# Edits to a helical minibinder against PTS fructose transporter subunit IIA

The target is PTS fructose transporter subunit IIA from Erysipelotrichaceae.

Target sequence: MTTLLILSHADLSETLYKTVSLIMGRPKDNVHYITLPYGKNLEQYQSEIEKVIEDSGSKGTLILTDLMGGSPFMITARVYSRLKNEYPLEMITGVNMPMLMEVISNLEGHSLEELKKIALESGKSGIVDFKEAIERREPEREGER

Starting binder: SLERKTRDDESWVEVTRGIIAEFKRQAAALPVGAPHRVFLENQTREAQGPLRAAQGRLRIYAQ

Co-folded model of the target and the binder:
Amino acid sequence: MTTLLILSHADLSETLYKTVSLIMGRPKDNVHYITLPYGKNLEQYQSEIEKVIEDSGSKGTLILTDLMGGSPFMITARVYSRLKNEYPLEMITGVNMPMLMEVISNLEGHSLEELKKIALESGKSGIVDFKEAIERREPEREGER
Amino acid sequence: SLERKTRDDESWVEVTRGIIAEFKRQAAALPVGAPHRVFLENQTREAQGPLRAAQGRLRIYAQ
Repeated sequence: MTTLLILSHADLSETLYKTVSLIMGRPKDNVHYITLPYGKNLEQYQSEIEKVIEDSGSKGTLILTDLMGGSPFMITARVYSRLKNEYPLEMITGVNMPMLMEVISNLEGHSLEELKKIALESGKSGIVDFKEAIERREPEREGER
Repeated sequence: SLERKTRDDESWVEVTRGIIAEFKRQAAALPVGAPHRVFLENQTREAQGPLRAAQGRLRIYAQ
């Protein structure tokens, strides 16, 4: 089963984990987060990320990060450049609740490549224009309970 | 080993060039002076030093 790792600036990854736990119940042991508080040693941060990837082994790791170009992203890119030939590793930026929920729901029974596609698709589709959404009408959907 | 160091630095150069290209693409889509554009421009600049260092090491390895 693929490992899911949530990375962020500050405690956003922890907050996302706690929020998904509230909505869906506690995720399984293959879902992790690592925070990046101000002043955290970046070599230690990198080592923590590497350990999660190494512990996952051949099952692979999907990493969800907050901001492309921020430290979590850049450190993950460094780790990827070193480890990509030894451990399956994918990263999607811009983590949000729809992305996280859908990935967690599908961790069993999907490959790392499939989970990457699920993350990207659900993260985008989960962002809606409220006014547009409530003005949309379909006969079959209006009849569903 | 020298072979491993070469492989690691070649990989890092390839990855870093791709990242810089993407930073530039996203920055170009944003208004000059926008905070997110300024951030991407700064990250592009900060990536140049490590990139040049890796390229320099690769030239030394080739001697």

All structures and binding changes come from a model's predictions of each variant's interface, and none is measured.

## The binder's first helix

The first mutant has isoleucine in place of Val15, which rests against the target's Tyr80 and Ser81. The edit is predicted to be harmless, and the starting binder remains the parent sequence. Ile15 keeps the same partners, so the site appears to have room for one more carbon. A salt bridge from the binder's Glu14 to the target's Lys84 disappears at no evident cost.

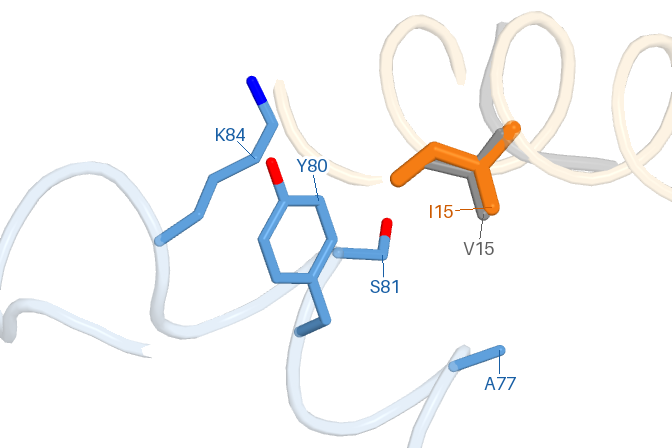
Isoleucine (orange) in place of Val15 (gray), with the target's Ala77, Tyr80, Ser81 and Lys84 in blue. Throughout, dashed lines are the polar contacts of just the one model drawn; the discussion ignores those that don't recur across predictions.

Next comes tryptophan in place of Phe23, whose ring meets the target's Met68, Gly69, Phe73 and Met74. This is predicted to be very harmful. The model cannot place the mutant with confidence, possibly because the larger ring does not fit this nonpolar patch.

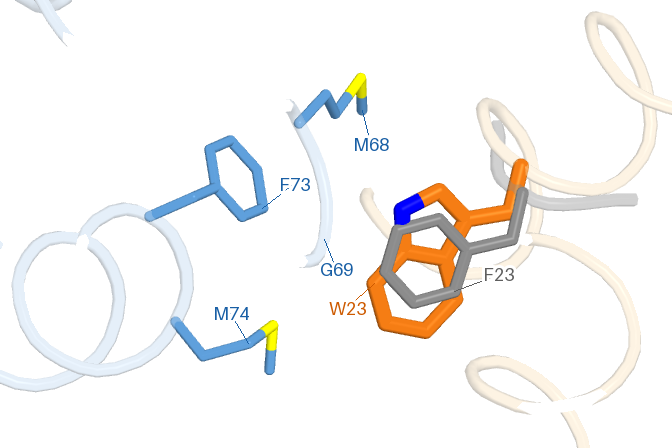
Tryptophan in place of Phe23, beside the target's Met68, Gly69, Phe73 and Met74.

Another mutant carries methionine in place of that same Phe23 and methionine in place of Lys5, which has no stable target contact. The pair is predicted to be helpful and enters the parent sequence. Met23 touches only the target's Met68, and Met5 stays off the target. A flexible chain may suit position 23 better than a ring, but the contacts do not explain the gain, and neither edit is tested alone.

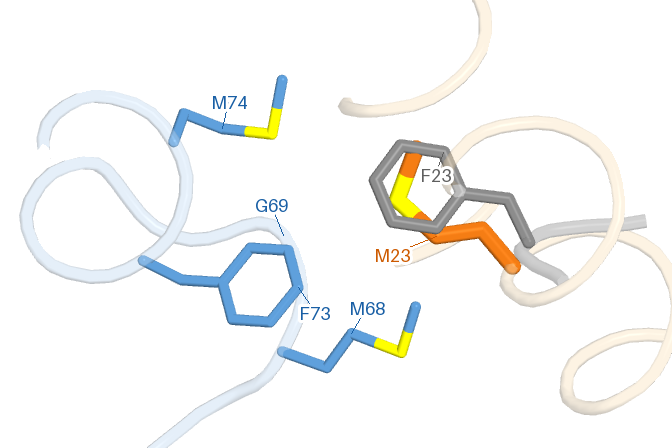
Methionine in place of Phe23, with the target's Met68, Gly69, Phe73 and Met74.

## The target's loop around Gly69

On the binder's second helix, glycine in place of Phe39 removes a ring that lies against the target's Leu67 and Gly69. The prediction is that this is harmful. Gly39 makes no lasting contact, and the binder's Gln43 loses its hydrogen bond to the backbone of the target's Gly69. The ring probably anchors this helix on the loop, and glycine may also loosen the helix itself.

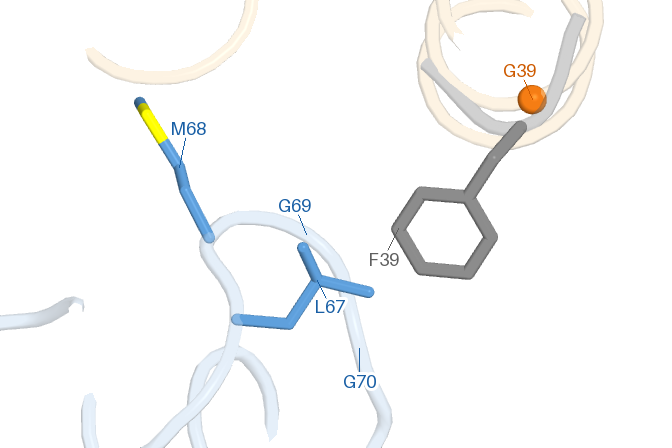
Glycine in place of Phe39, near the target's Leu67, Met68, Gly69 and Gly70.

Leucine in place of Phe39 is then combined with leucine in place of Glu22, a neighbor of the target's Met68. Together they are predicted to be harmful. Leu22 still meets Met68, but Leu39 keeps only Gly69. The binder's Ile19, Met23 and Gln26 gain contacts while its Ser11 and Trp12 lose some, which suggests an unfavorable shift of the first helix.

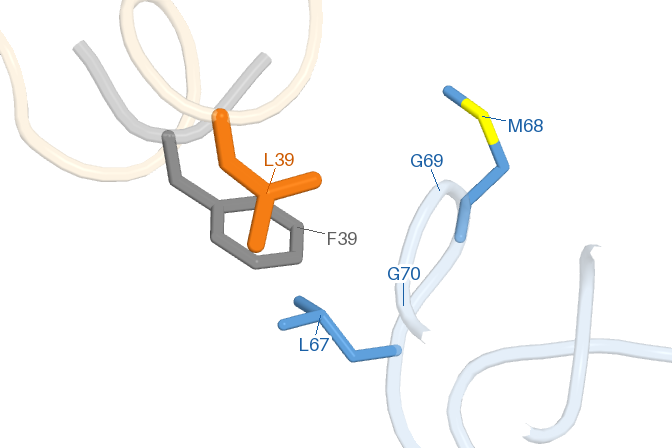
Leucine in place of Phe39, facing the target's loop from Leu67 to Gly70.

## The target's helix from Phe73 to Lys84

One mutant pairs phenylalanine in place of Val15, next to the target's Tyr80 and Ser81, with aspartate in place of Asn42, which has no regular partner. A very harmful effect is predicted. Phe15 additionally reaches the target's Lys84, while Asp42 makes no stable contact. The binder loses the Glu14 salt bridge, the Gln43 hydrogen bond and Trp12's contact with the target's Ser81. The ring may be wedging the helices apart.

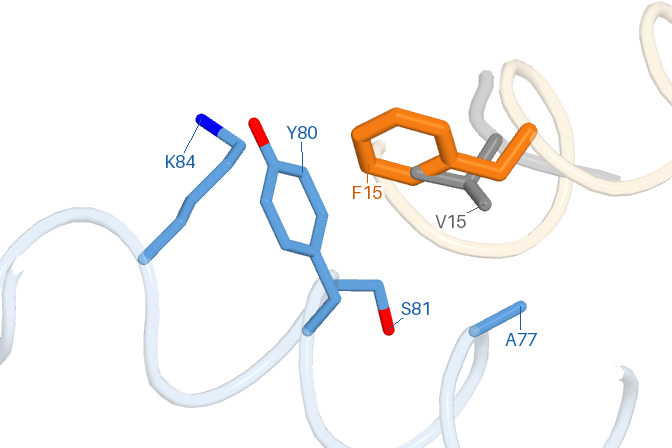
Phenylalanine in place of Val15, with the target's Ala77, Tyr80, Ser81 and Lys84.

Alanine in place of Val15 shrinks the side chain facing the target's Tyr80 and Ser81. The edit is predicted to be harmful. Ala15 only grazes Ser81, and the binder's Ser11 loses its hydrogen bond to that residue's backbone. New polar links to the target's Arg78, Arg82 and Lys84 apparently cannot make up for the missing nonpolar contact.

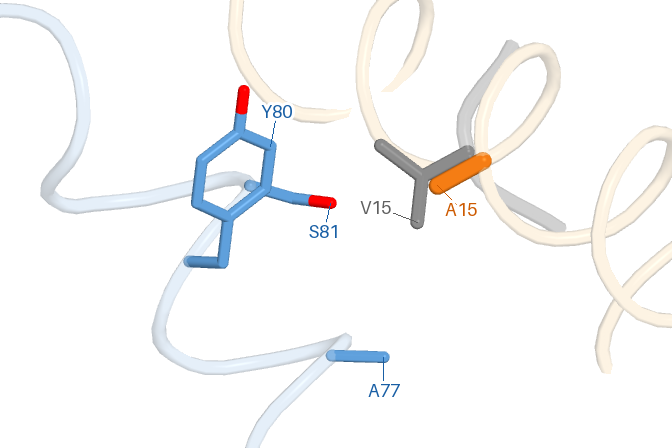
Alanine in place of Val15, near the target's Ala77, Tyr80 and Ser81.

Two conservative edits follow: leucine in place of Ile19, which contacts the target's Phe73 and Met74, and aspartate in place of Glu22, beside the target's Met68. The combination is predicted to be harmful. Both residues keep their partners, so the contacts offer little explanation. Leucine's different branching or aspartate's weaker preference for helices could be responsible.

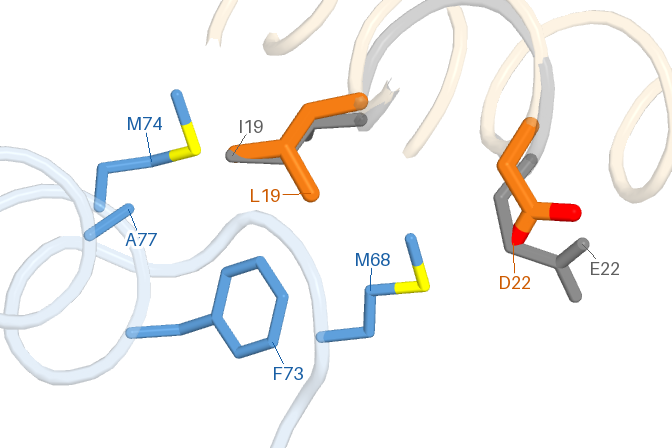
Leucine in place of Ile19 and aspartate in place of Glu22, with the target's Met68, Phe73, Met74 and Ala77.

Serine in place of Trp12, which covers the target's Ala77, Arg78 and Ser81, comes with asparagine in place of Arg4, which has no stable contact. The model predicts this mutant to be harmful. Ser12 merely brushes Ser81, and Asn4 finds no partner. Loss of the broad tryptophan surface is the likelier cause, though that edit is not isolated.

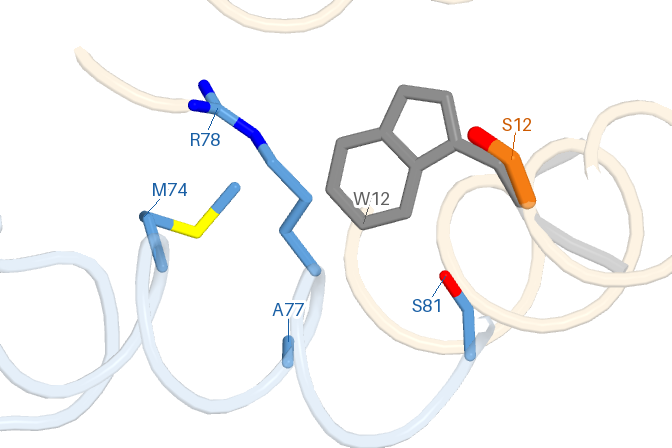
Serine in place of Trp12, with the target's Met74, Ala77, Arg78 and Ser81.

## The margins of the interface

Glutamate in place of Ile60 alters a second-helix residue that lies away from the target. It is predicted to be harmless, and the parent sequence is unchanged. Glu60 also stays clear of the target, which probably explains why the charge is tolerated.

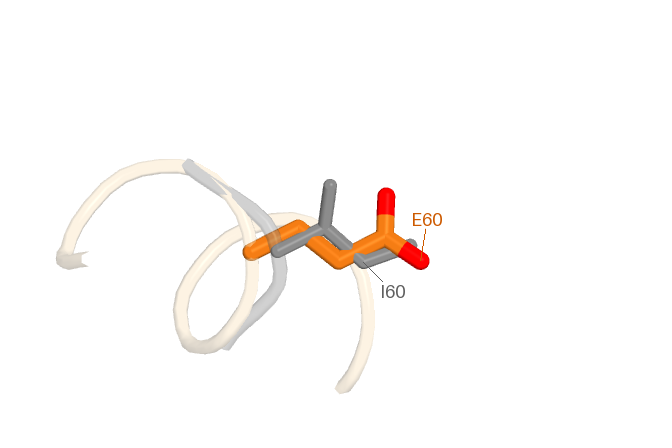
Glutamate in place of Ile60, with no target residue close enough to be drawn.

On the first helix, the next edit is leucine in place of Thr16, which has no consistent target contact. This is predicted to be helpful, and Leu16 joins the parent sequence. It lightly touches the target's Met74, and the Glu14 salt bridge is lost. The gain may come from extending the nonpolar face or from leucine's greater tendency to form helices.

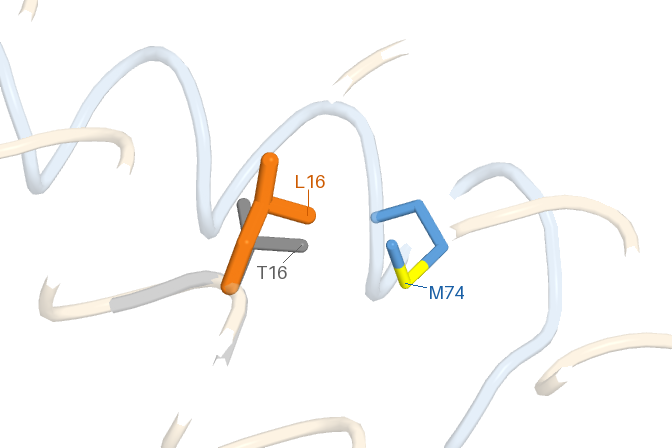
Leucine in place of Thr16, beside the target's Met74.

## Positions facing and flanking the loop

Isoleucine in place of Glu22, by the target's Met68, accompanies serine in place of Phe39, over the target's Leu67 and Gly69. These edits are predicted to be very harmful. Ile22 retains Met68, but Ser39 hardly reaches Leu67, and the Gln43 hydrogen bond goes. The pattern resembles that of Gly39 and again suggests a need for the ring, although Ile22 may contribute.

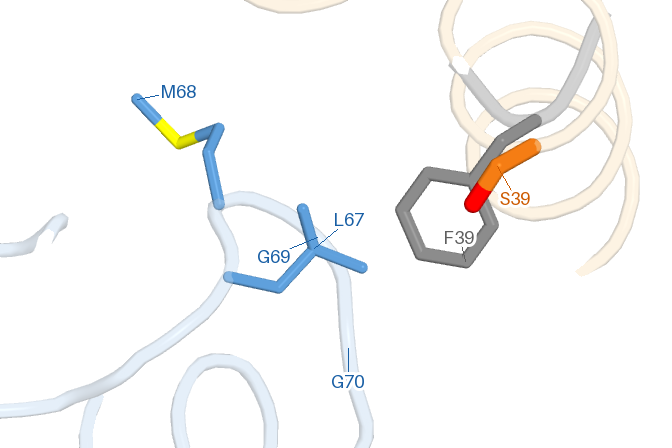
Serine in place of Phe39, near the target's Leu67, Met68, Gly69 and Gly70.

Glutamine in place of Glu10 and aspartate in place of Asn42 change residues with no stable target partners. The predicted effect is neutral, and neither is kept. The new residues also stay off the target, and the Gln43 hydrogen bond is lost without apparent penalty. Tolerance of Asp42 here points to Phe15 as the likely problem in the earlier pairing.

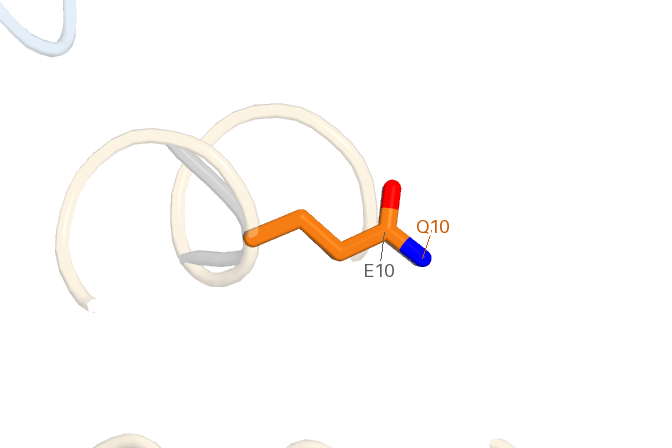
Glutamine in place of Glu10, with no target residue near enough to be shown.

The next mutant has serine in place of Gln43, which touches the target's Gly69 and hydrogen-bonds to its backbone. It is predicted to be harmless and leaves the parent sequence as it is. Ser43 preserves both interactions, so a short polar side chain seems sufficient.

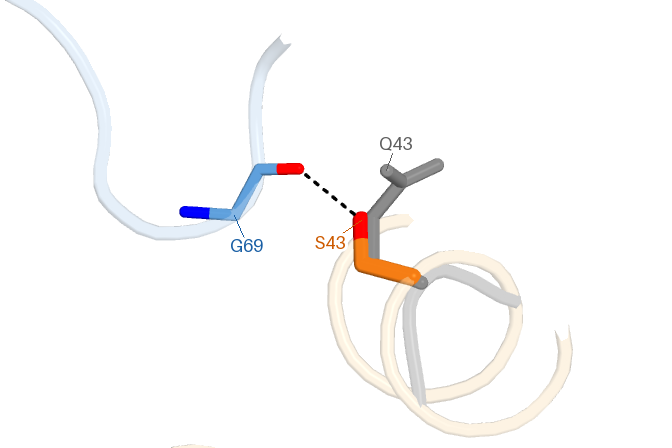
Serine in place of Gln43, next to the target's Gly69.

Serine in place of Gln43, at the target's Gly69, appears again, now with aspartate in place of Pro50, which has no stable contact. The pair is predicted to be helpful, and both edits pass into the parent sequence. Ser43 keeps its hydrogen bond, while Asp50 gains no steady partner. Because serine alone is neutral, the benefit probably depends on Asp50. Removing proline may regularize the second helix, and the negative charge may suit the target's Arg78.

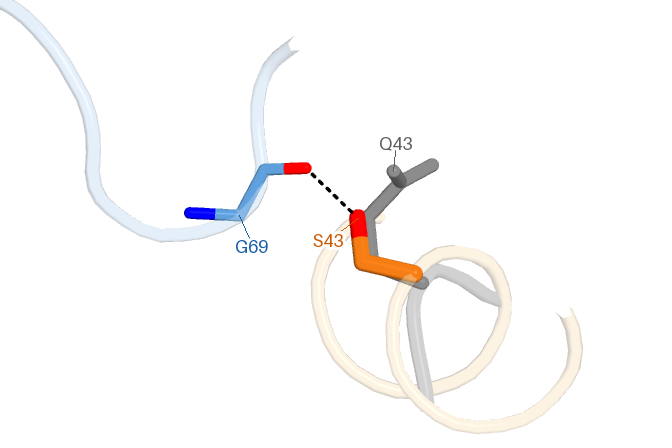
Serine in place of Gln43 in the double mutant, with the target's Gly69.

## Across the binding face

Alanine in place of Val15, at the target's Tyr80 and Ser81, is combined with leucine in place of Phe39, at its Leu67 and Gly69. The result is predicted to be harmful. Leu39 holds both partners, and the binder's His36 now meets Leu67, but Ala15 only skims Ser81. Alanine is already unfavorable alone, so leucine's share is unclear.

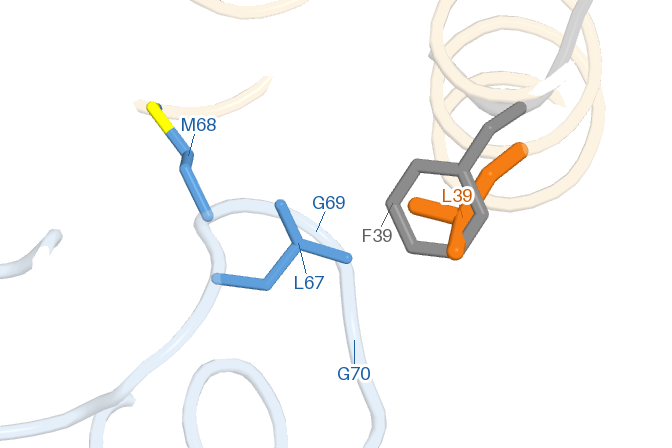
Leucine in place of Phe39, against the target's loop from Leu67 to Gly70.

Serine in place of Asp9, which forms a salt bridge with the target's Arg78 in this parent sequence, comes with phenylalanine in place of Leu16, near the target's Met74. The model predicts the pair to be harmful. Ser9 has no partner, though the binder's Asp50 now pairs with Arg78. Phe16 spreads over the target's Met74, Ala77 and Arg78, while the binder's Trp12 and Ile19 lose contacts. Crowding by the ring or loss of Asp9 could explain the result.

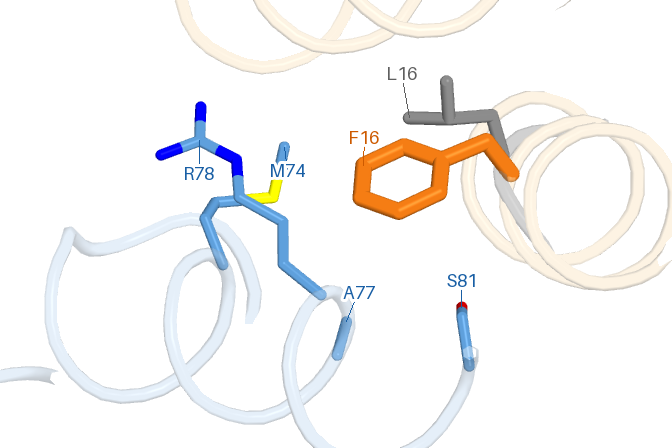
Phenylalanine in place of Leu16, with the target's Met74, Ala77, Arg78 and Ser81.

## The final design

The best design carries Met5, Leu16, Met23, Ser43 and Asp50. It is predicted to bind far better than the starting binder, with a confidently modelled interface.

Final sequence: SLERMTRDDESWVEVLRGIIAEMKRQAAALPVGAPHRVFLENSTREAQGDLRAAQGRLRIYAQ

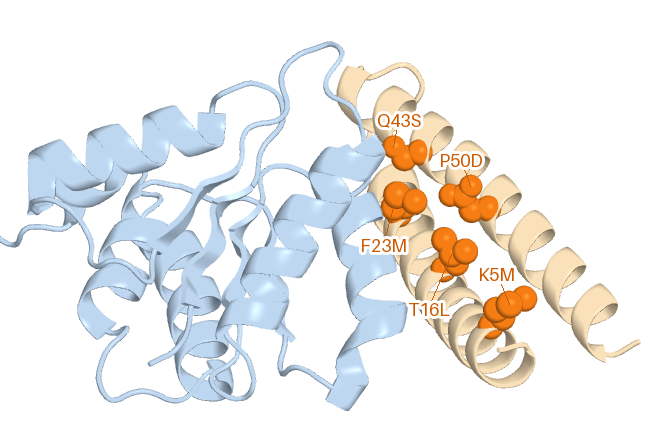
The final complex, with the target pale blue, the binder pale orange and the side chains that differ from the start as orange spheres.

## What the target wants from a binder

The predictions favor a nonpolar stripe on the binder's first helix. Trp12 covers the target's Ala77, Arg78 and Ser81, valine or isoleucine at position 15 meets its Tyr80 and Ser81, and Ile19 meets its Phe73 and Met74. Leu16 adds to this face, and Met23 and Glu22 lie against the target's Met68. At the edge, the binder's Ser11 hydrogen-bonds to the backbone of the target's Ser81, and Asp9 pairs with the target's Arg78. The Glu14 salt bridge appears dispensable.

On the second helix, the predictions favor phenylalanine at position 39, over the target's Leu67 and Gly69. Either serine or glutamine serves at position 43, and aspartate is preferred to proline at 50, at least alongside Ser43.

The clearest substitutions to avoid are tryptophan at binder position 23, alanine at 15 and glycine at 39. Paired edits also argue against phenylalanine at 15 or 16 and serine at 12 or 39. Overall, the predictions reward side chains sized to their sites, and extra contacts alone do not make a better design.